# Editing an antibody against a helix-turn-helix protein from Hafnia alvei

The target was a helix-turn-helix domain-containing protein from Hafnia alvei, possibly represented here by just one domain.

Target sequence: MHSKNELIVGILHWIDENIEKRLKIKDVARKSGYSSRYFQRLFLENTGKTIAAHVREKKIELAAMDLEDANNTICDIAIKYGYDSQQTFNRAFIRRFHITPGKWRKNLTINKP

The site comprised the helical residues S36, R37, Y38, Q40, R41, L44 and A52, together with the loop residues G33, Y34, S35, G48 and T50. The binder was an antibody Fv of 223 residues.

Starting design: VH: QVQLQQSGAELVRPGTSVKISCKASGYTFTLSFIGWVKQRPGHGLEWIGDILVADDDTNYNEKFKGKATLTADTSSSTAYMQLSSLTSEDSAVYFCATDLKGQSYWGQGTTLTVSS VL: DIQMTQSSSSFSVSLGDRTTITCKASEDVKSVLAWFQQKPGNAPRLLISGASSLATGVPSRFSGSGSGKDYTLSITSLQTEDVATYYCQQLVSDVETFGGGTKLEIK

Folding the sequences together gives this model.
């Protein structure tokens, strides 16, 4: 019998392993063994974030890492993480990092020795 | 300091719609579920549904699908319940509520009277 | 939907006595159960969460117990301010149903 904290940690790990798939909130909750609504409450209580917010934030962080590879176009990165358009991706990226994905990539190039 | 403040009593005619508001203060509104509960005189509490505010994600008791519509406006920290096609069976006190850190916070209730 | 049954709609009890209120679920609710107190004209007040966890500010004369489908709320040394209607609610499923309520009255 696992504690609720051990369950949350396990689900966070599972999300990381499956982040590049089309990850639906109900699939995350199903992995928990609880009903969707109860697990969403438990996740929010224990992490301070909704499952959707956690997944969204993780995707944008991974997108920033993908920008380090100049072979990844910004459009391809947006598609990889399931954004409807590059414009939508750009807005989410700016909200998190306060600059555009293009500026972010340019700053990585400038700071390389 | 957490407070849910509901809109005032409503007296309405059958067949119309009404929208009850629930304004939250004292906590981060987007980090909550807002649930809605019906209580008729001489009846107990009925769970109508809830909304996970951050995701605009609603969940309903099947009995209230088509009757109730739950929405939230994060800019005003206000949740709403619209009741449609009103009948005398809809006359009740309606509560909004949220659960935060082992505690439950409830609005003061909104009395709806549907009369011909 | 999970049905929550409170078999008694009302009790009459004497001040200072102990009383219990029962709640039976149609299926296992895994102790994800709350108890509420409601007085006329007021919103419900949370007493117990998780079947047995006392909410902040609730007197220690209130306690909850049970597991699976069967749960109880106990009130020891009944006070005048405990005259109210008591509801259980399961929160384990997507439809978070309430029991029908149990009204406590003083003899």
């Amino acid at each position: 019998m696992h504690s609720k904290n051990e369950l949350i940690v396990g689900i966070l790990h599972w999300i990381d392993e499956n982040i590049e798939k089309r990850l639906k909130i109900k699939d995350v909750a199903r992995k928990s063994g609880y009903s969707s609504r109860y697990f969403q409450r438990l996740f929010l209580e224990n992490t301070g974030k909704t499952i959707a917010a956690h997944v969204r934030e993780k995707k944008i962080e991974l997108a920033a890492m993908d920008l380090e590879d100049a072979n990844n176009t910004i459009c391809d990165i947006a598609i990889k993480y399931g954004y409807d358009s590059q414009q939508t991706f750009n807005r989410a990226f700016i909200r998190r990092f306060h600059i555009t994905p293009g500026k972010w990539r340019k700053n990585l190039t400038i700071n390389k020795p | 300091q957490v407070q849910l403040q509901q809109s005032g009593a409503e007296l309405v005619r059958p067949g119309t719609s009404v929208k009850i508001s629930c304004k939250a203060s004292g906590y981060t509104f987007t980090l909550s579920f807002i649930g809605w509960v019906k209580q008729r005189p001489g009846h107990g509490l009925e769970w109508i549904g809830d909304i996970l505010v951050a995701d605009d994600d609603t969940n309903y008791n099947e009995k209230f699908k088509g009757k109730a519509t739950l929405t939230a406006d994060t800019s005003s920290s206000t949740a709403y319940m619209q009741l449609s096609s009103l009948t005398s069976e809809d006359s009740a006190v309606y509560f909004c509520a949220t659960d935060l850190k082992g505690q439950s916070y409830w609005g003061q209730g909104t009395t709806l009277t549907v009369s011909s | 939907d999970i049905q929550m049954t409170q078999s008694s709609s009302s009790f009459s009890v004497s001040l200072g006595d102990r009383t219990t209120i029962t709640c039976k679920a149609s299926e296992d609710v895994k102790s994800v159960l709350a108890w509420f107190q409601q007085k006329p004209g007021n919103a419900p007040r949370l007493l117990i969460s998780g079947a047995s966890s006392l909410a902040t500010g609730v007197p220690s004369r209130f306690s909850g117990s049970g597991s699976g489908k069967d749960y109880t709320l106990s009130i020891t040394s009944l006070q005048t301010e405990d005259v109210a209607t008591y509801y259980c609610q399961q929160l384990v499923s997507d439809v978070e149903t309430f029991g029908g309520g149990t009204k406590l009255e003083i003899k």

The prefixes H: and L: mark the antibody's heavy and light chains, each numbered sequentially, and residues without a prefix belong to the target. Every structure and effect described here came from computer prediction, not from measurement. Each step was made on the template, meaning the best design up to that point, and judged against it.

## Step 1: CDR-H2

The short version for H:I51→W + H:D55→T was likely much worse binding. In the template, H:I51 only grazed R37, while H:D55 lay against T50 and hydrogen-bonded to it. The variant could not be placed reliably on the target. Threonine may have lacked the reach for that bond, or tryptophan may have crowded the loop. Neither edit was kept.

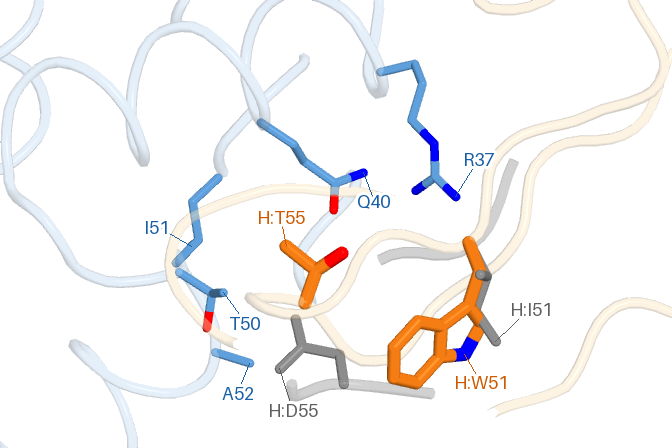
H:I51→W and H:D55→T overlaid on the template's pose near R37, Q40 and T50, with old side chains in gray, new ones in orange and target residues in blue. Here and below, any dashes link polar atoms that lie close in one sampled model; a bond that most other predictions lack is treated as absent in the text.

## Step 2: CDR-H1

Against the target, H:F33→H made for a far worse predicted binder. The phenylalanine had rested against R37, Q40, R41 and L44, and without it no dependable complex emerged. Histidine is smaller and more polar, and probably made a poorer partner for the leucine and the aliphatic stems of the arginines. H:F33 stayed.

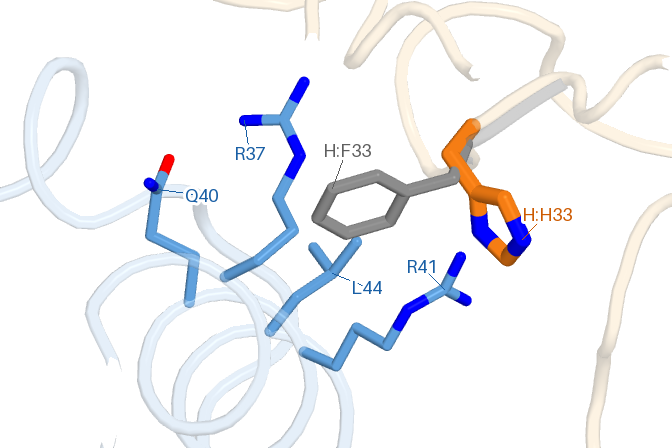
H:F33→H overlaid on the template's pose, beside R37, Q40, R41 and L44.

## Step 3: CDR-H2

The pair H:I51→D + H:L52→H brought a probable severe impairment. H:I51 had been at the fringe of R37, and H:L52 had leaned on T50. The variant's position was uncertain. Making two neighboring hydrophobic residues polar may have unsettled the loop and its contact with T50. Both edits were discarded.

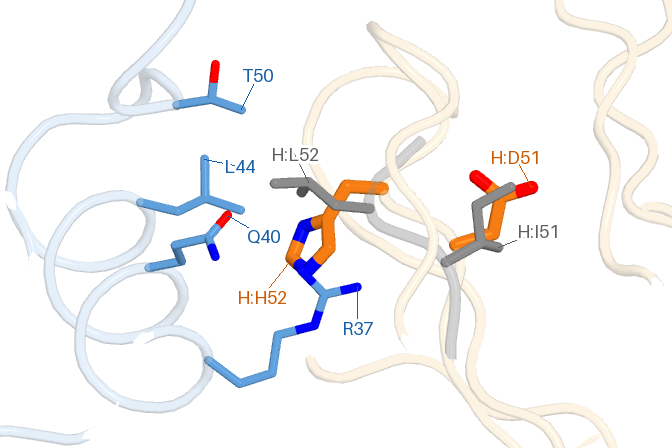
H:I51→D and H:L52→H overlaid on the template's pose, with R37, Q40, L44 and T50.

## Step 4: CDR-H2

With H:D57→N, the antibody was expected to bind the target more readily. The aspartate had formed a salt bridge and a backbone hydrogen bond with R37. Asparagine kept the backbone bond and replaced the salt bridge with a neutral hydrogen bond, while L:D94 gained a bond to the backbone of S36. Since H:D50 already paired with R37, a second charge may have been dispensable in this setting. The variant became the template.

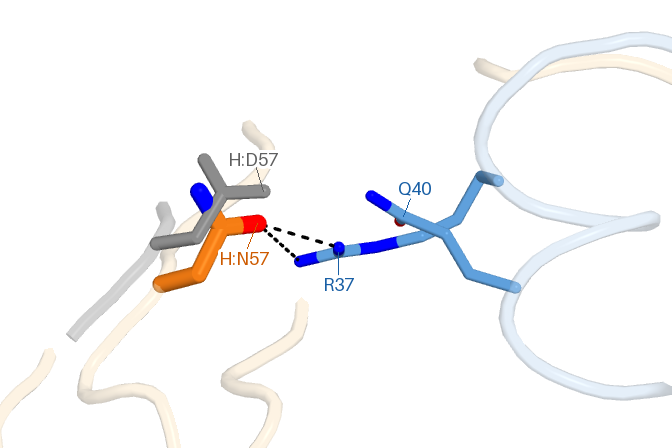
H:D57→N beside R37 and Q40.

## Step 5: CDR-L3

In the computational screen, L:D94→P was predicted to weaken binding greatly. L:D94 had hydrogen-bonded to S35 and to the backbones of S36 and R37, and had also nestled against R37. The proline variant found no trustworthy binding arrangement. A carboxylate suits the exposed backbone NH groups at the start of a helix, and proline's side chain could offer them no such bonds. The edit was dropped.

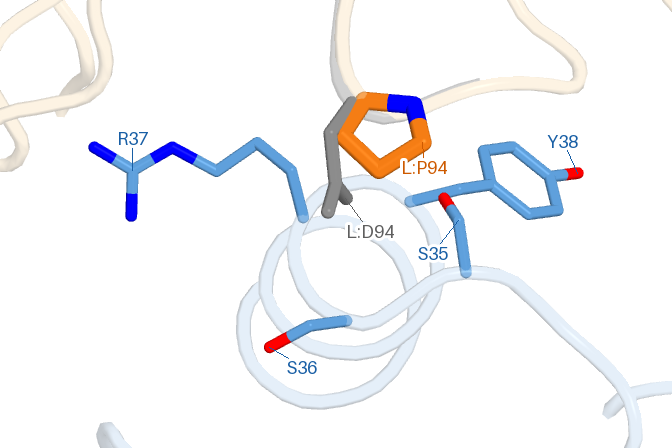
L:D94→P overlaid on the template's pose, with S35, S36, R37 and Y38.

## Step 6: CDR-H3 and CDR-L3

After H:D99→G + L:E96→D, modelled binding moved downward. H:D99, salt-bridged to R41 in the starting design, only brushed it in this template, and glycine made no consistent target contact. L:D96 retained the glutamate's salt bridge to R41. Tighter constraints on the shorter acid or a more flexible CDR-H3 could have been responsible, but the two were not separated. The template was unchanged.

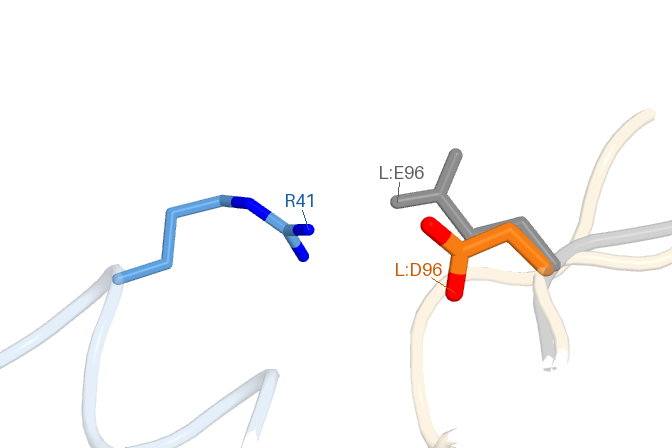
L:E96→D beside R41.

## Step 7: CDR-L3

For L:S93→T, the verdict was likely much worse binding. The serine had made only glancing contact with S35, yet one added methyl group left the complex poorly defined. The contacts did not explain so large an effect, although branching might have disturbed the loop between L:V92 and L:D94, both hydrogen-bonding residues. Serine was retained.

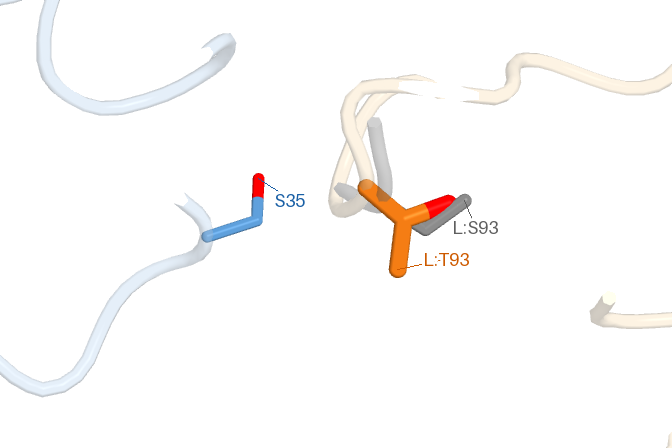
L:S93→T overlaid on the template's pose, near S35.

## Step 8: CDR-H2

H:I51→V + H:D55→R made for a much poorer binder in the prediction, and no reliable placement was found. Valine was a mild change to a residue that scarcely reached R37. Arginine, however, removed the carboxylate bonded to T50 and put positive charge near an already basic site. The loss of H:D55 was shared with step 1, making it a plausible but unisolated cause. Both edits were rejected.

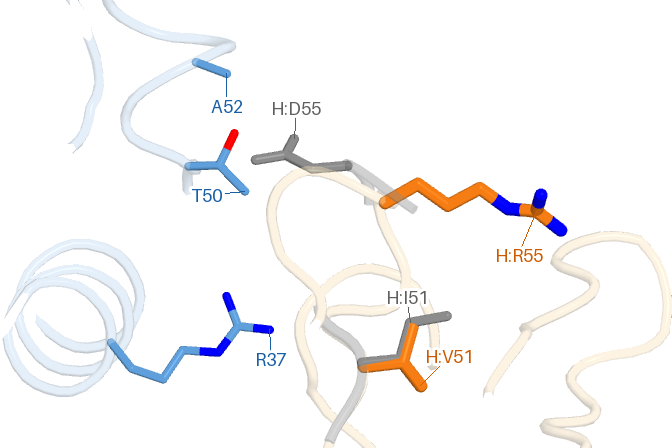
H:I51→V and H:D55→R overlaid on the template's pose, with R37, T50 and A52.

## Step 9: CDR-H1 and CDR-H2

The effect of H:L31→I + H:L52→I was a probable large impairment. H:L31 had lightly touched L44 and G48, and H:L52 had sat against T50. The variant's binding geometry was unresolved. Isoleucine matches leucine in size and hydrophobicity but branches closer to the backbone, so shape may have mattered at one or both positions. The leucines remained.

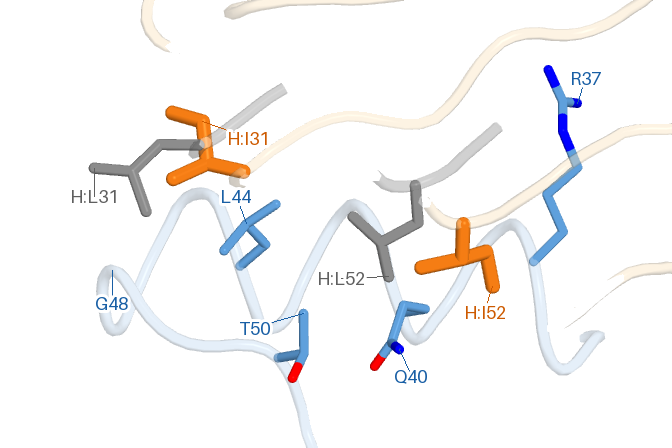
H:L31→I and H:L52→I, with R37, Q40, L44, G48 and T50.

## Step 10: CDR-H1

Carrying H:S32→Y, the antibody was expected to bind far less readily. The serine had only skimmed L44, and the tyrosine variant could not be positioned with confidence. That slight contact explained little, but a large ring may have displaced the adjacent H:F33. The edit was not kept.

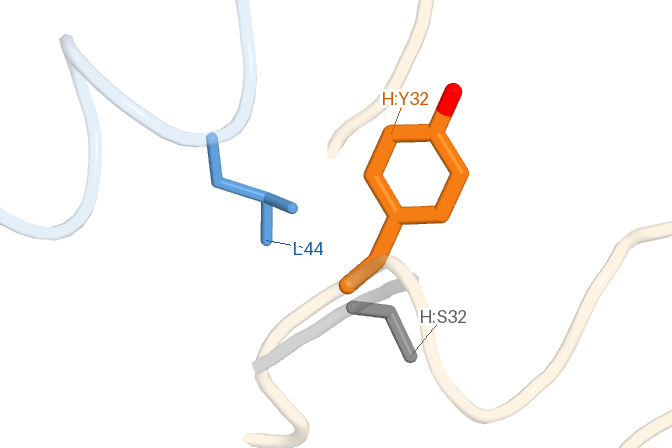
H:S32→Y overlaid on the template's pose, near L44.

## Step 11: CDR-L3

L:S93→D + L:D94→N was predicted to weaken binding sharply. The pair shifted the negative charge from the residue bonded to S35, S36 and R37 to one that hardly met S35, and no credible complex resulted. The carboxylate may have been needed exactly at L:94, although step 7 had shown that changing L:S93 alone could be as damaging. The template stood.

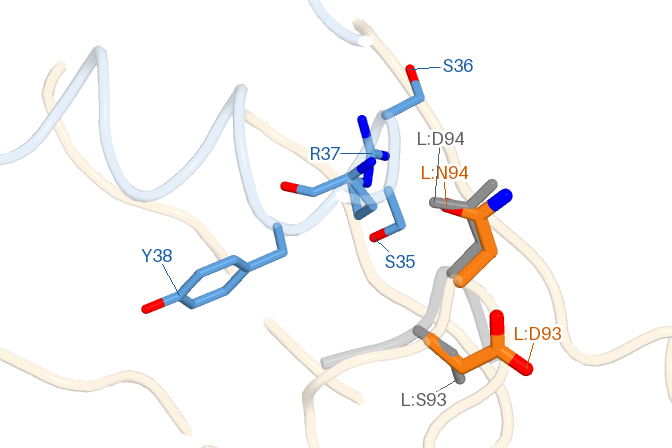
L:S93→D and L:D94→N overlaid on the template's pose, with S35, S36, R37 and Y38.

## Step 12: CDR-H1

Following H:L31→G + H:F33→K, computed binding fell steeply, and the variant had no well-defined position. Glycine removed a side chain at the edge of L44 and G48. Lysine replaced the ring that had spanned R37, Q40, R41 and L44 with a positive charge, which the arginines would probably repel. This agreed with step 2, though the glycine may also have contributed. Neither edit went forward.

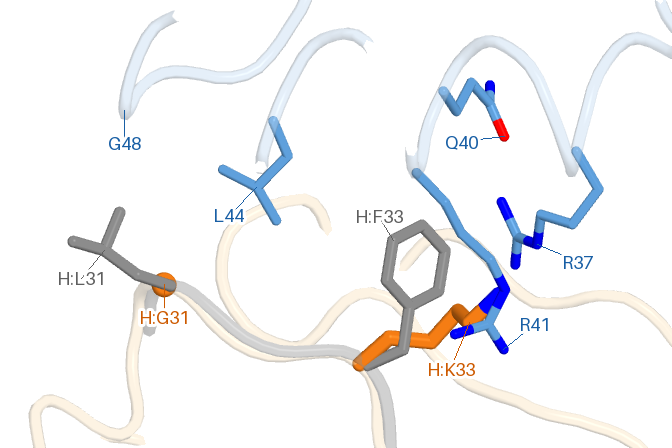
H:L31→G and H:F33→K overlaid on the template's pose, with R37, Q40, R41, L44 and G48.

## Step 13: CDR-L3

The short version for L:L91→G + L:E96→F was likely better binding. Position L:91 made only marginal contact with Y38 both before and after. At L:96, the salt bridge to R41 gave way to a phenyl ring lying against that arginine. Aromatic rings can engage arginine through stacking and cation–π attraction, and H:D50 was still available to balance the charge. Glycine may have made room for the ring, but neither edit was tested alone. Both entered the template.

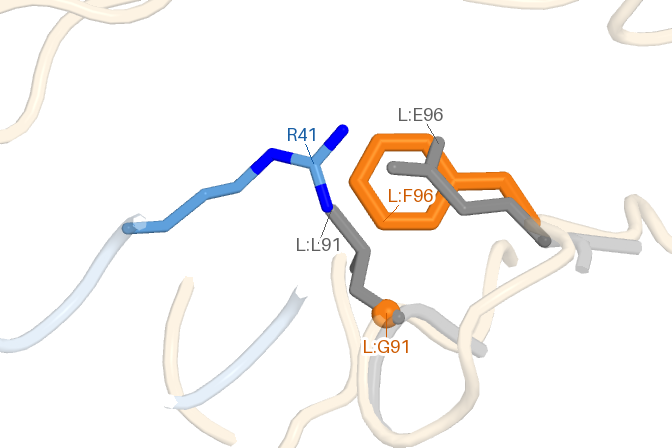
L:L91→G and L:E96→F, with R41.

## Step 14: CDR-H2

Against the target, H:N59→F made for a worse predicted binder. The asparagine had rested against R37, and the ring touched both S36 and R37. H:W47 and H:D50 gained packing with R37, and H:N57 gained a hydrogen bond to Q40. However, H:N57 lost both its bonds to R37, and H:F33 lost its contact with that arginine. The ring apparently rearranged the surroundings of R37 at a cost the new contacts did not repay. H:N59 was retained.

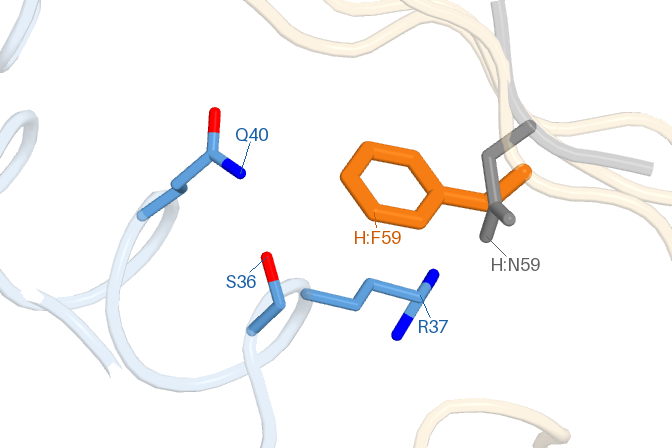
H:N59→F beside S36, R37 and Q40.

## Step 15: CDR-H2 and CDR-L3

H:N59→D + L:V92→Y amounted to a probable impairment. H:D59 lay against R37 as the asparagine had, without forming a salt bridge. L:Y92 kept the backbone hydrogen bond to S35 and added contact with Y34, but L:D94 lost its own bond to S35. That loss, or an unpaired new charge, may have outweighed the added surface. Both edits were set aside.

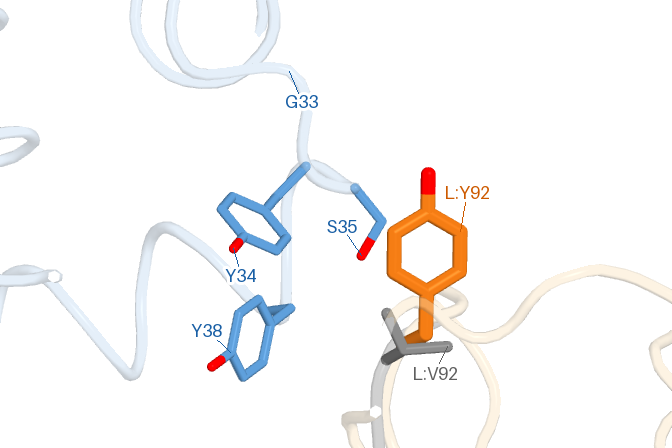
L:V92→Y beside G33, Y34, S35 and Y38.

## Step 16: CDR-H1

With H:S32→I + H:F33→L, the antibody was expected to bind much less readily, and its placement became unreliable. Leucine preserved hydrophobicity but lacked the flat face that had covered R37, Q40, R41 and L44. Isoleucine added bulk where serine had only just reached L44. Since each position had already proved sensitive alone, either edit could have been responsible. Neither was adopted.

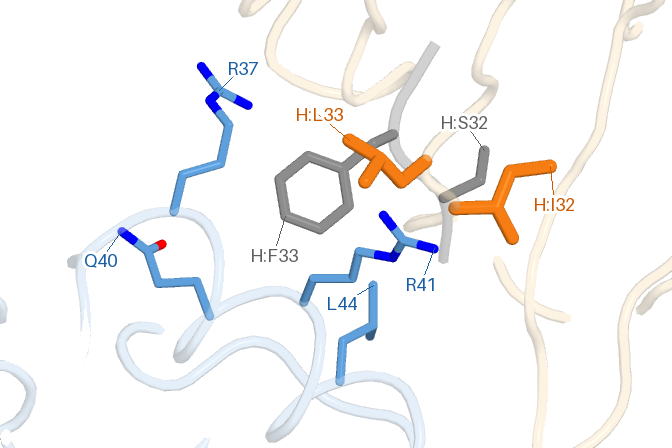
H:S32→I and H:F33→L, with R37, Q40, R41 and L44.

## Step 17: CDR-L3

The screen predicted that L:D94→V would weaken binding severely. Valine's side chain could not reproduce the aspartate's hydrogen bonds to S35 and the backbones of S36 and R37, and no convincing complex was obtained. Together with steps 5 and 11, this suggested that the start of the helix called for a carboxylate. L:D94 stayed.

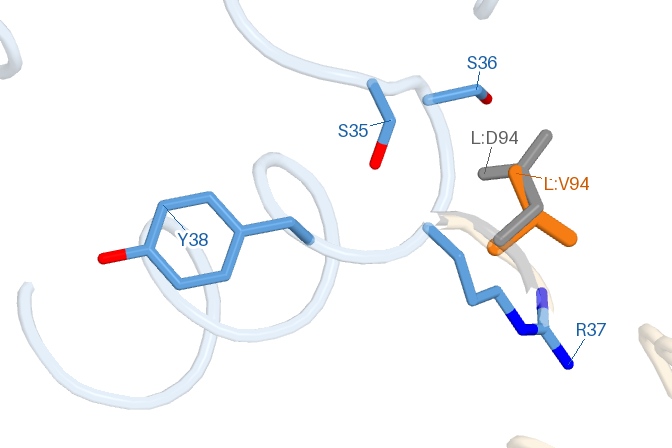
L:D94→V overlaid on the template's pose, with S35, S36, R37 and Y38.

## Step 18: CDR-H2

After H:N57→D + H:T58→P, modelled binding moved upward. The restored aspartate regained its salt bridge to R37 and kept the backbone hydrogen bond. Proline, like threonine, only grazed R37, while H:L31 lost packing against L44. This reversed the favorable edit of step 4, but in a different setting. Proline may have stiffened the loop, or the removal of L:E96 may have made another acid welcome. The contributions were not separated, and both edits were kept.

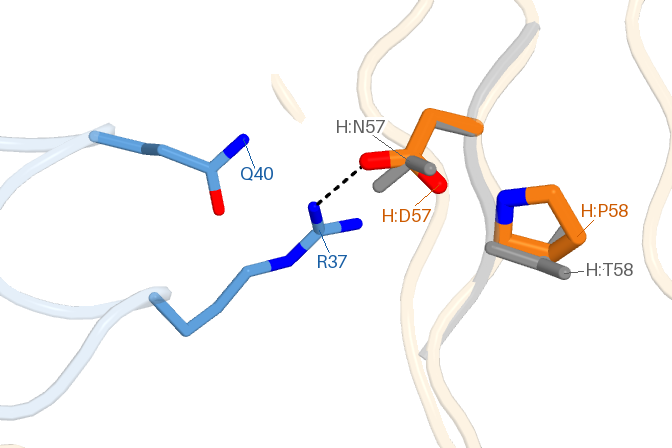
H:N57→D and H:T58→P beside R37 and Q40.

## The resulting design

The variant from step 18 was the best overall, with a confidently modelled interface and far better predicted binding than the start. Because H:57 had returned to aspartate, its net edits were H:T58→P + L:L91→G + L:E96→F.

Final design: VH: QVQLQQSGAELVRPGTSVKISCKASGYTFTLSFIGWVKQRPGHGLEWIGDILVADDDPNYNEKFKGKATLTADTSSSTAYMQLSSLTSEDSAVYFCATDLKGQSYWGQGTTLTVSS VL: DIQMTQSSSSFSVSLGDRTTITCKASEDVKSVLAWFQQKPGNAPRLLISGASSLATGVPSRFSGSGSGKDYTLSITSLQTEDVATYYCQQGVSDVFTFGGGTKLEIK

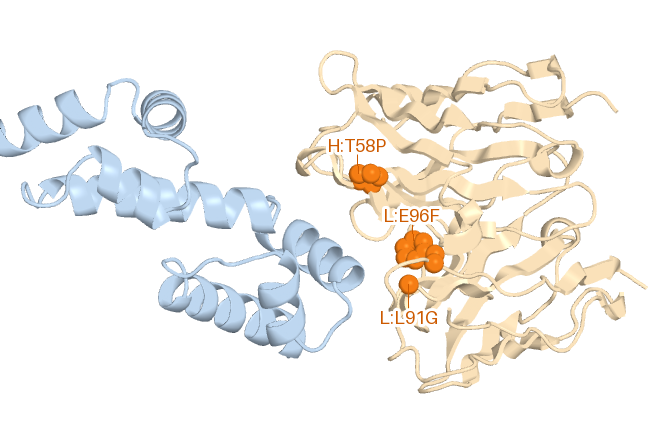
The whole final complex, with the target in pale blue, the antibody in pale orange and side chains that differ from the start as orange spheres.

## What the target wanted from a binder

The predictions favored a mixed acidic and aromatic setting for R37 and R41. H:D50 bridged both arginines, H:F33 covered them along with Q40 and L44, and L:F96, introduced with L:G91, lay against R41. H:57 served as a hydrogen-bonding partner for R37, either as asparagine or, in the best design, as aspartate beside H:P58. Asparagine at H:59 fared better than a bulky ring.

At the start of the helix, the predictions favored aspartate at L:94, bonded to the backbones of S36 and R37, with serine beside it at L:93. L:V92 supplied a backbone bond to S35, and L:V32 rested against Y38. H:L52 and H:D55 held T50, although neither was edited alone.

The predictions disfavored replacing H:F33 or L:D94, enlarging H:S32 or L:S93, and altering H:I51 together with H:L52 or H:D55. Variants that brought positive charge toward this basic site also fared poorly, and added contact did not help when established hydrogen bonds were lost with it.